Interviewer: The target is an antibiotic biosynthesis monooxygenase from Actinomycetes: MPHVLVHQRISEFRRWKEVFDRLGPARAAASCRSTAVFRNREDLHEVVVLFDFDDLARARQHMGSAELRQAWQDAGVTDPGTRSVLDAVEARR

The starting nanobody is: QLQLVESGGGLVQAGGSMRLSCAASRNIDAYVVGWHRQAPGKQRELVAKIFFGNTKYADSVKGRFTISRDNTKNTVYLQMNSLKVEDTAVYYCAARDFFGDETYWGQGTQVTVSS

Predicted structure:
Amino acid sequence: MPHVLVHQRISEFRRWKEVFDRLGPARAAASCRSTAVFRNREDLHEVVVLFDFDDLARARQHMGSAELRQAWQDAGVTDPGTRSVLDAVEARR
Amino acid sequence: QLQLVESGGGLVQAGGSMRLSCAASRNIDAYVVGWHRQAPGKQRELVAKIFFGNTKYADSVKGRFTISRDNTKNTVYLQMNSLKVEDTAVYYCAARDFFGDETYWGQGTQVTVSS
């Protein structure tokens, strides 16, 4: 089951988060089961998101959609940043 | 496959202006599109990039070069003003899709600035 780690640059967190939350149903339809959202303490214009997708191909389809492309503009994404596709090895509490 | 075709290069006198075009074979609205250049004997370097309305420039070209896009034509432009001999290079268009992992490159266009 792939995880996707994303680092993005954004103009303002409240604006970005509002749009991010609004896209929850669309992500779920694209097989996203969960998200974890982080902010860089030393660079408040950076957000980090860990996504858990069941189907990376459906995630790619969603990410290429006109809806998401418009959402990046609405959210104030200034650089889409980097993406890593990860396999889970271990999660401990 | 995404194809990128550069045009607009050639010979220009120092102090002159030139506009490069990068035509994409399909929609690139959500791609990060950039111009890179490689002078003889040097490494390829980023010149400018654009993502939606957000632009970034190498220090060596700030104030002289402007990147822009026309989404109706799937085309990205590099306006180069106040050209210097050191701007002589092959200029490459590059586009990177967020989920695609790949950077697509054009074939390059020669820009030669004569003194």

Where do they meet?

Designer: Numbering each chain sequentially, without an antibody scheme, the site spans the target's G76 to G81 loop, strand residues T82 and R83, and helical residues including M63, R69 and W72. All structures and outcomes here are computed predictions, not measurements.

Interviewer: The first round makes A30W and F52N. Nanobody A30, in CDR1, touches target R69, while F52, in CDR2, lies against target W72 and Q73. What happens?

Designer: The pair is predicted to weaken binding. No reliable pose emerges, so crowding and lost aromatic packing are only possible explanations.

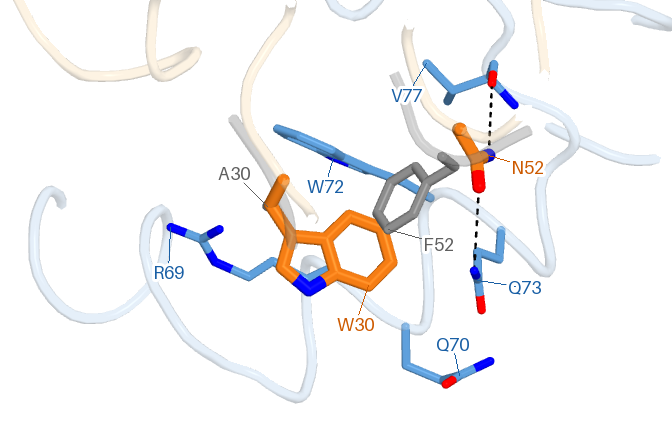
A30W and F52N near target R69, W72 and Q73, with old side chains gray, new ones orange and target residues blue. Dashes in these pictures mark polar contacts in a single prediction; a bond that most other predictions lack is treated as absent in the text.

Interviewer: What about F52K with F99I? In CDR3, F99 meets target R60, M63 and R83, and its backbone hydrogen-bonds to R83.

Designer: Predicted binding weakens, and the placement is uncertain. Removing either ring could be responsible.

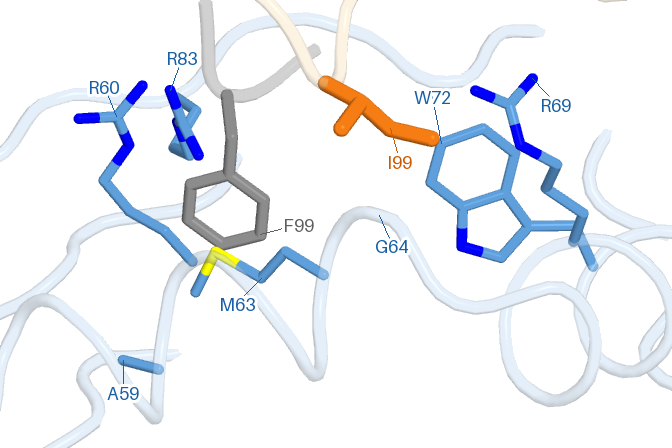
F99I near target R60, M63 and R83.

Interviewer: Next come A30R and Y31A, where A30 rests on target R69 and Y31 grazes it.

Designer: These are expected to weaken binding. The two arginines might repel each other, but there is no dependable structure to check.

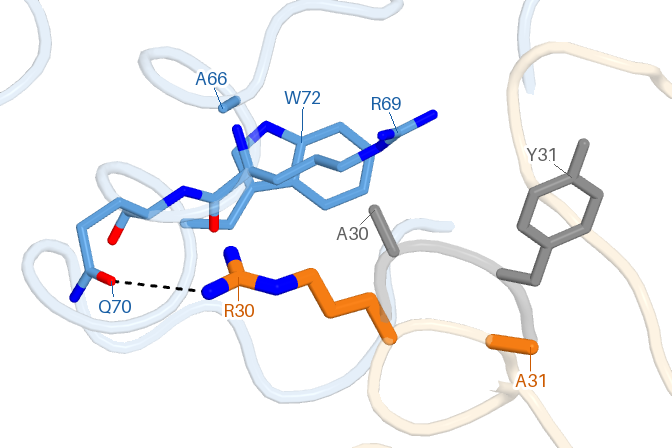
A30R and Y31A near target R69.

Interviewer: And F52S with F98M? Besides F52's helix contacts, this involves CDR3's F98, nestled among target V6, W72, P80 and R83.

Designer: Weaker binding is predicted, with unresolved contacts. Small serine and flexible methionine may be poor substitutes for flat rings.

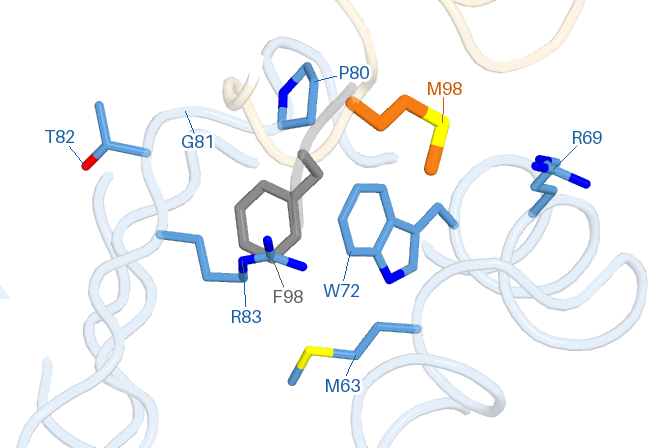
F98M near target W72, P80 and R83.

Interviewer: How does N54H fare alone? That CDR2 asparagine touches target T78.

Designer: It is predicted to weaken binding. Without a trustworthy pose, the cause is unclear.

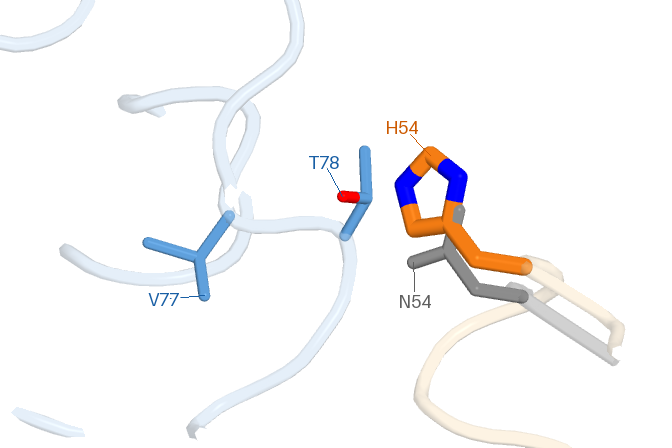
N54H beside target V77 and T78.

Interviewer: F98W enlarges the ring lying against target W72 and P80. Does that matter?

Designer: Predicted binding is about unchanged, so the parent sequence stays. Tryptophan adds target M63 and T82, plus hydrogen bonds with P80, G81 and R83, yet these bring no clear advantage.

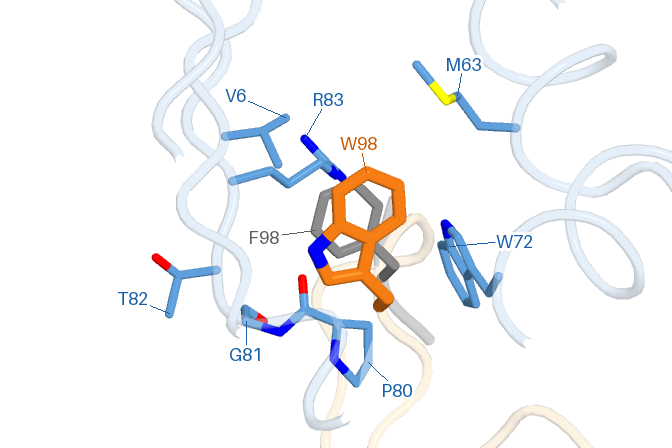
F98W among target M63, W72, P80 and R83.

Interviewer: F99Y adds a hydroxyl to the ring beside target R60, M63 and R83. What follows?

Designer: Modelled binding weakens. The pose is too uncertain to say why.

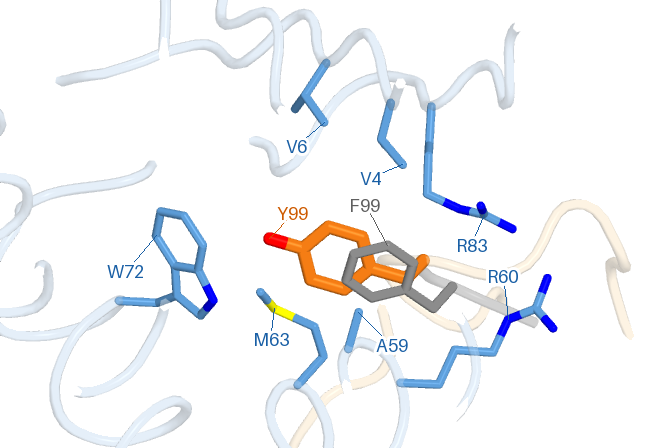
F99Y near target R60, M63 and R83.

Interviewer: Now V32L, N54Y, F98W and D101N come together. On the target, V32 and F98 share P80, N54 touches T78, and D101 forms a salt bridge with R83.

Designer: This is predicted to strengthen binding and becomes the parent sequence. L32 keeps P80, Y54 spreads across target G76, V77 and T78, and W98 reaches M63 and hydrogen-bonds to P80's backbone. N101 only brushes R83. Broader packing may outweigh the lost salt bridge, though no single edit can take the credit.

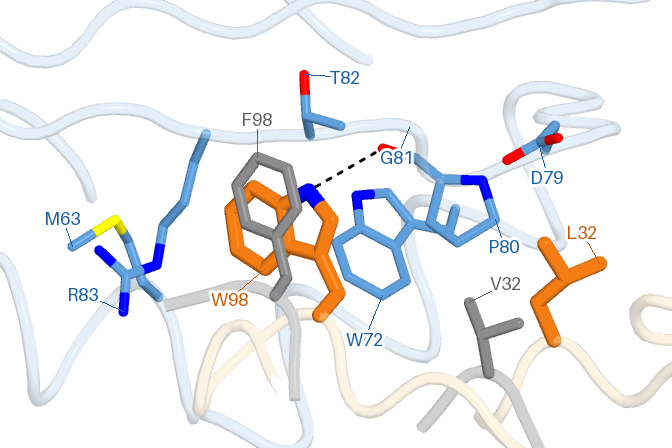
F98W and V32L near target M63, W72 and P80.

Interviewer: Then L32Q, F52L, Y54R and F99L? The old residues cover, respectively, target P80, Q73, G76 to T78, and the patch around M63.

Designer: Predicted binding weakens sharply, leaving no credible pose. Removing three aromatic rings and a leucine probably sacrifices too much nonpolar packing.

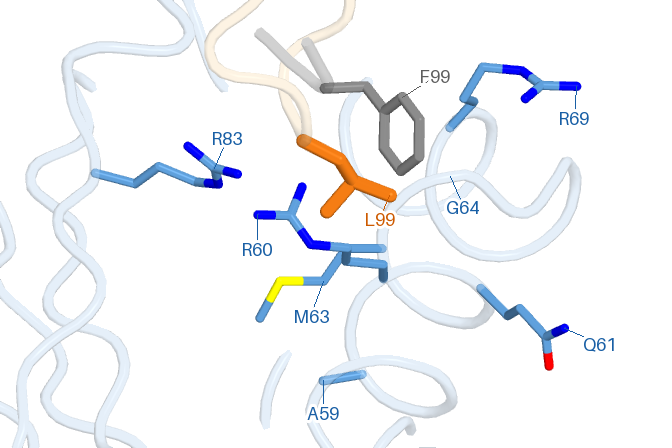
F99L near target R60, M63 and G64.

Interviewer: What about F99Y with G100S? F99 lies on target R60, M63 and G64, and G100 skims R83.

Designer: Together they are predicted to strengthen binding, and both carry forward. Their contacts stay the same, while nanobody W98 gains target L68. Since F99Y alone was unfavorable earlier, its effect may depend on its neighbors, or serine may help by restricting the loop.

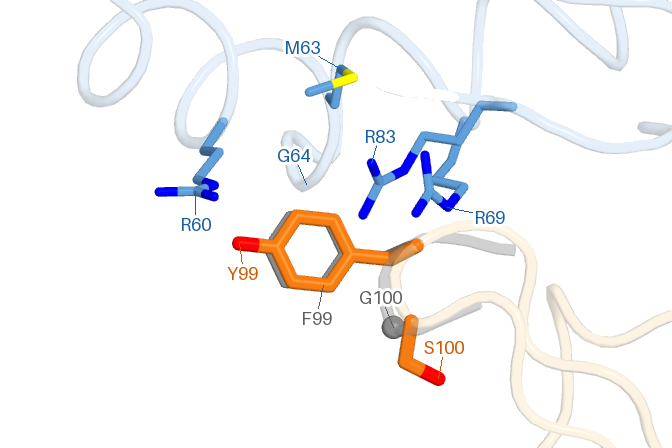
F99Y and G100S near target R60, M63 and R83.

Interviewer: Consider F51Y, Y54F, Y99F and N101H. CDR2's F51 contacts target W72, V77, T78 and P80, Y54 covers the loop, Y99 sits by M63, and N101 now hydrogen-bonds to R83's backbone.

Designer: Much weaker binding is predicted, and the pose shifts. Y51 meets target R69 and P80, F54 moves toward W72, F99 reaches V85, and H101 keeps the backbone bond. Nanobody K49 loses its salt bridge to target D79, and nanobody R96 its bond to G81. The disturbed hold on the loop may explain the cost.

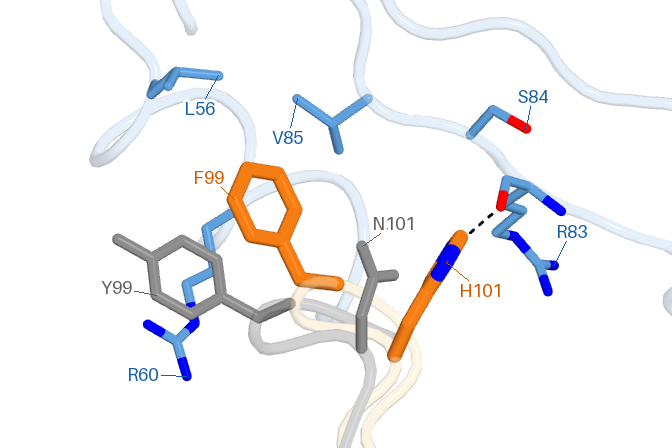
Y99F and N101H near target R60, R83 and V85, with the old binder laid onto the new pose.

Interviewer: D97P changes a CDR3 residue with no lasting target contact. Any effect?

Designer: It is predicted to strengthen binding and joins the parent sequence. Proline makes no stable contact either. However, nanobody W98 gains target G64 and R69 while losing V6 and its P80 hydrogen bond, and nanobody F51 trades W72 for D79. Proline's constrained backbone may favor a better-fitting loop shape.

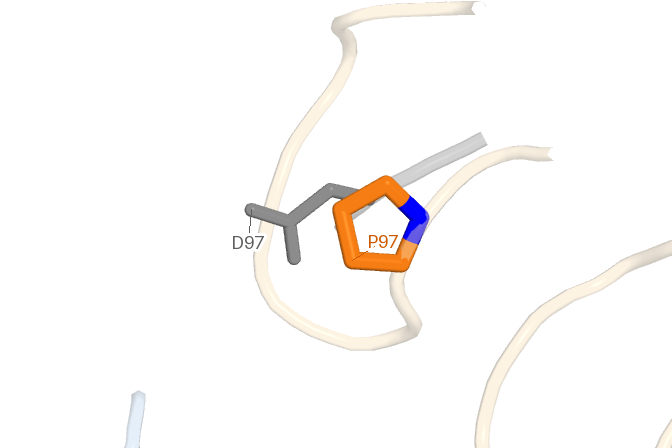
D97P, with no target residue close enough to draw.

Interviewer: And N101Y, replacing the asparagine bonded to target R83's backbone?

Designer: That greatly weakens predicted binding. Tyrosine rests against R83 without the hydrogen bond, and nanobody R96 loses a salt bridge to target D79. This strand seems to suit a compact polar partner.

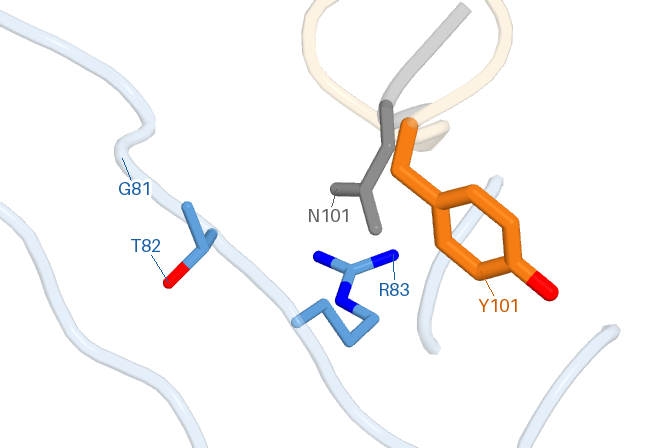
N101Y beside target G81, T82 and R83.

Interviewer: What does Y54Q do where tyrosine spans target G76, V77 and T78?

Designer: Binding is predicted to weaken substantially. Glutamine reaches only T78, suggesting that the broad ring matters for covering this stretch.

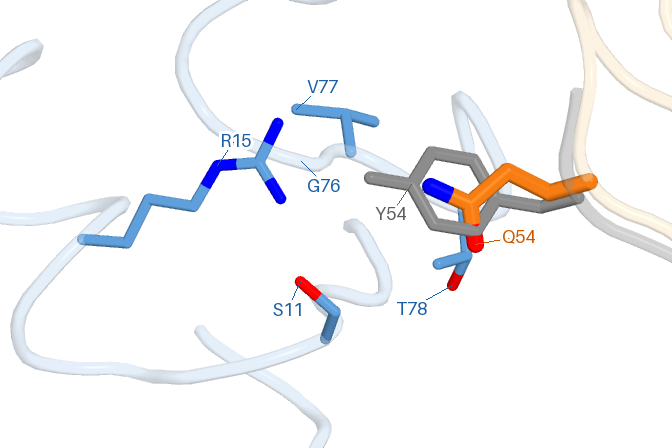
Y54Q beside target G76, V77 and T78.

Interviewer: How about F51T with Y54N? Between them, those rings cover target G76 through P80.

Designer: The prediction is far weaker binding. Both new residues hydrogen-bond to target T78's backbone, and T51 touches D79, but these polar contacts apparently cannot replace the aromatic surface.

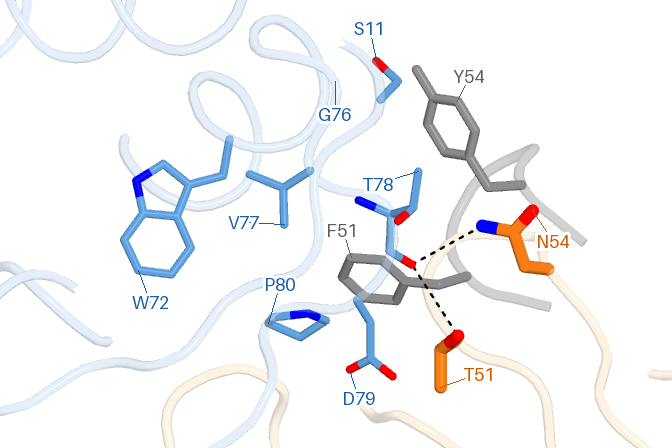
F51T and Y54N along target G76 to P80.

Interviewer: Next is R96V in CDR3. The arginine pairs with target D79 and hydrogen-bonds to G81's backbone.

Designer: It is predicted to weaken binding severely. Valine makes no sustained contact, presumably being too short and unable to bond through its side chain. A new backbone bond from nanobody S100 to target R83 does not compensate.

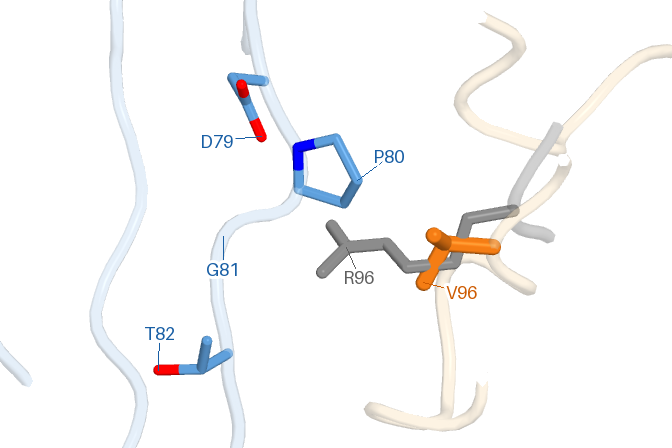
R96V near target D79, P80 and G81.

Interviewer: And L32V, F51L, W98L and Y99F? On the target, L32 and F51 contact the loop, W98 spans helical residues from M63 to W72, and Y99's backbone bonds to R83.

Designer: Computed binding weakens greatly, in a different pose. V32 grazes target R83, L51 meets W72 and P80, and the backbones of L98 and F99 bond to R60. The smaller side chains may no longer support the earlier fit.

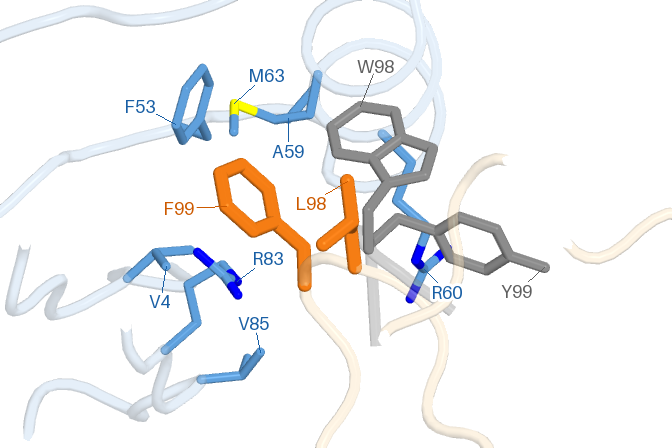
W98L and Y99F near target R60, M63 and R83, with the old binder laid onto the new pose.

Interviewer: What of T103Y, at a CDR3 position without persistent target contact?

Designer: Stronger binding is predicted, so it is kept. Tyrosine also lacks a steady contact, while nanobody R96 gains packing against target P80 and loses its D79 salt bridge. The effect may be indirect; the contacts don't explain it.

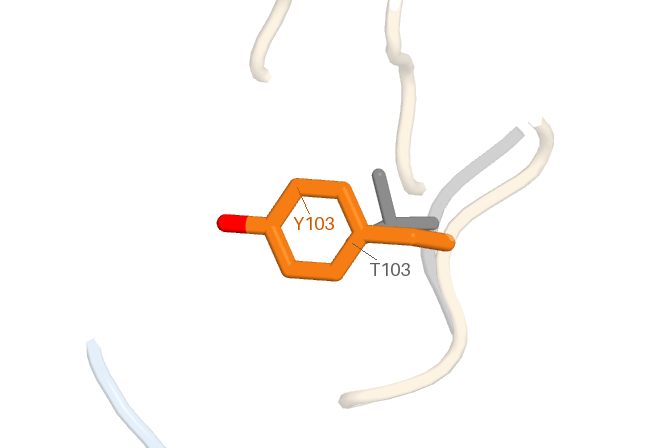
T103Y, with no target residue close enough to draw.

Interviewer: Which design is best overall?

Designer: The one carrying V32L, N54Y, D97P, F98W, F99Y, G100S, D101N and T103Y. It has a confidently modelled interface and is predicted to bind far more strongly than the start: QLQLVESGGGLVQAGGSMRLSCAASRNIDAYLVGWHRQAPGKQRELVAKIFFGYTKYADSVKGRFTISRDNTKNTVYLQMNSLKVEDTAVYYCAARPWYSNEYYWGQGTQVTVSS

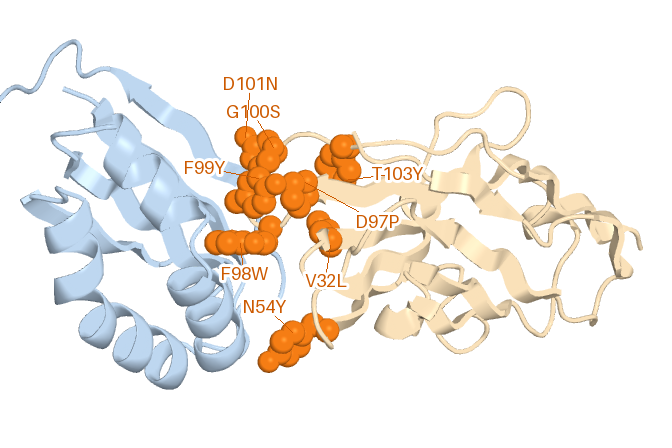
The final complex, with the target pale blue, the binder pale orange and changed side chains as orange spheres.

Interviewer: So what does this target want from a binder?

Designer: The predictions favor broad packing over its G76 to P80 stretch, using nanobody aromatics F51 and Y54, with L32 alongside. Its helical surface takes the large ring of W98, plus F52 and small A30. Polar partners complete the fit: K49 pairs with target D79, long R96 reaches G81's backbone, and compact N101 bonds to the backbone of R83, a residue also held by Y99's backbone. P97 and Y103 are favored without steady contacts of their own.

The predictions argue against trading the interface rings for smaller or polar side chains, shortening R96, or putting tyrosine at 101. Extra hydrogen bonds alone do not assure a predicted gain, and an edit such as F99Y needs judging together with its neighbors.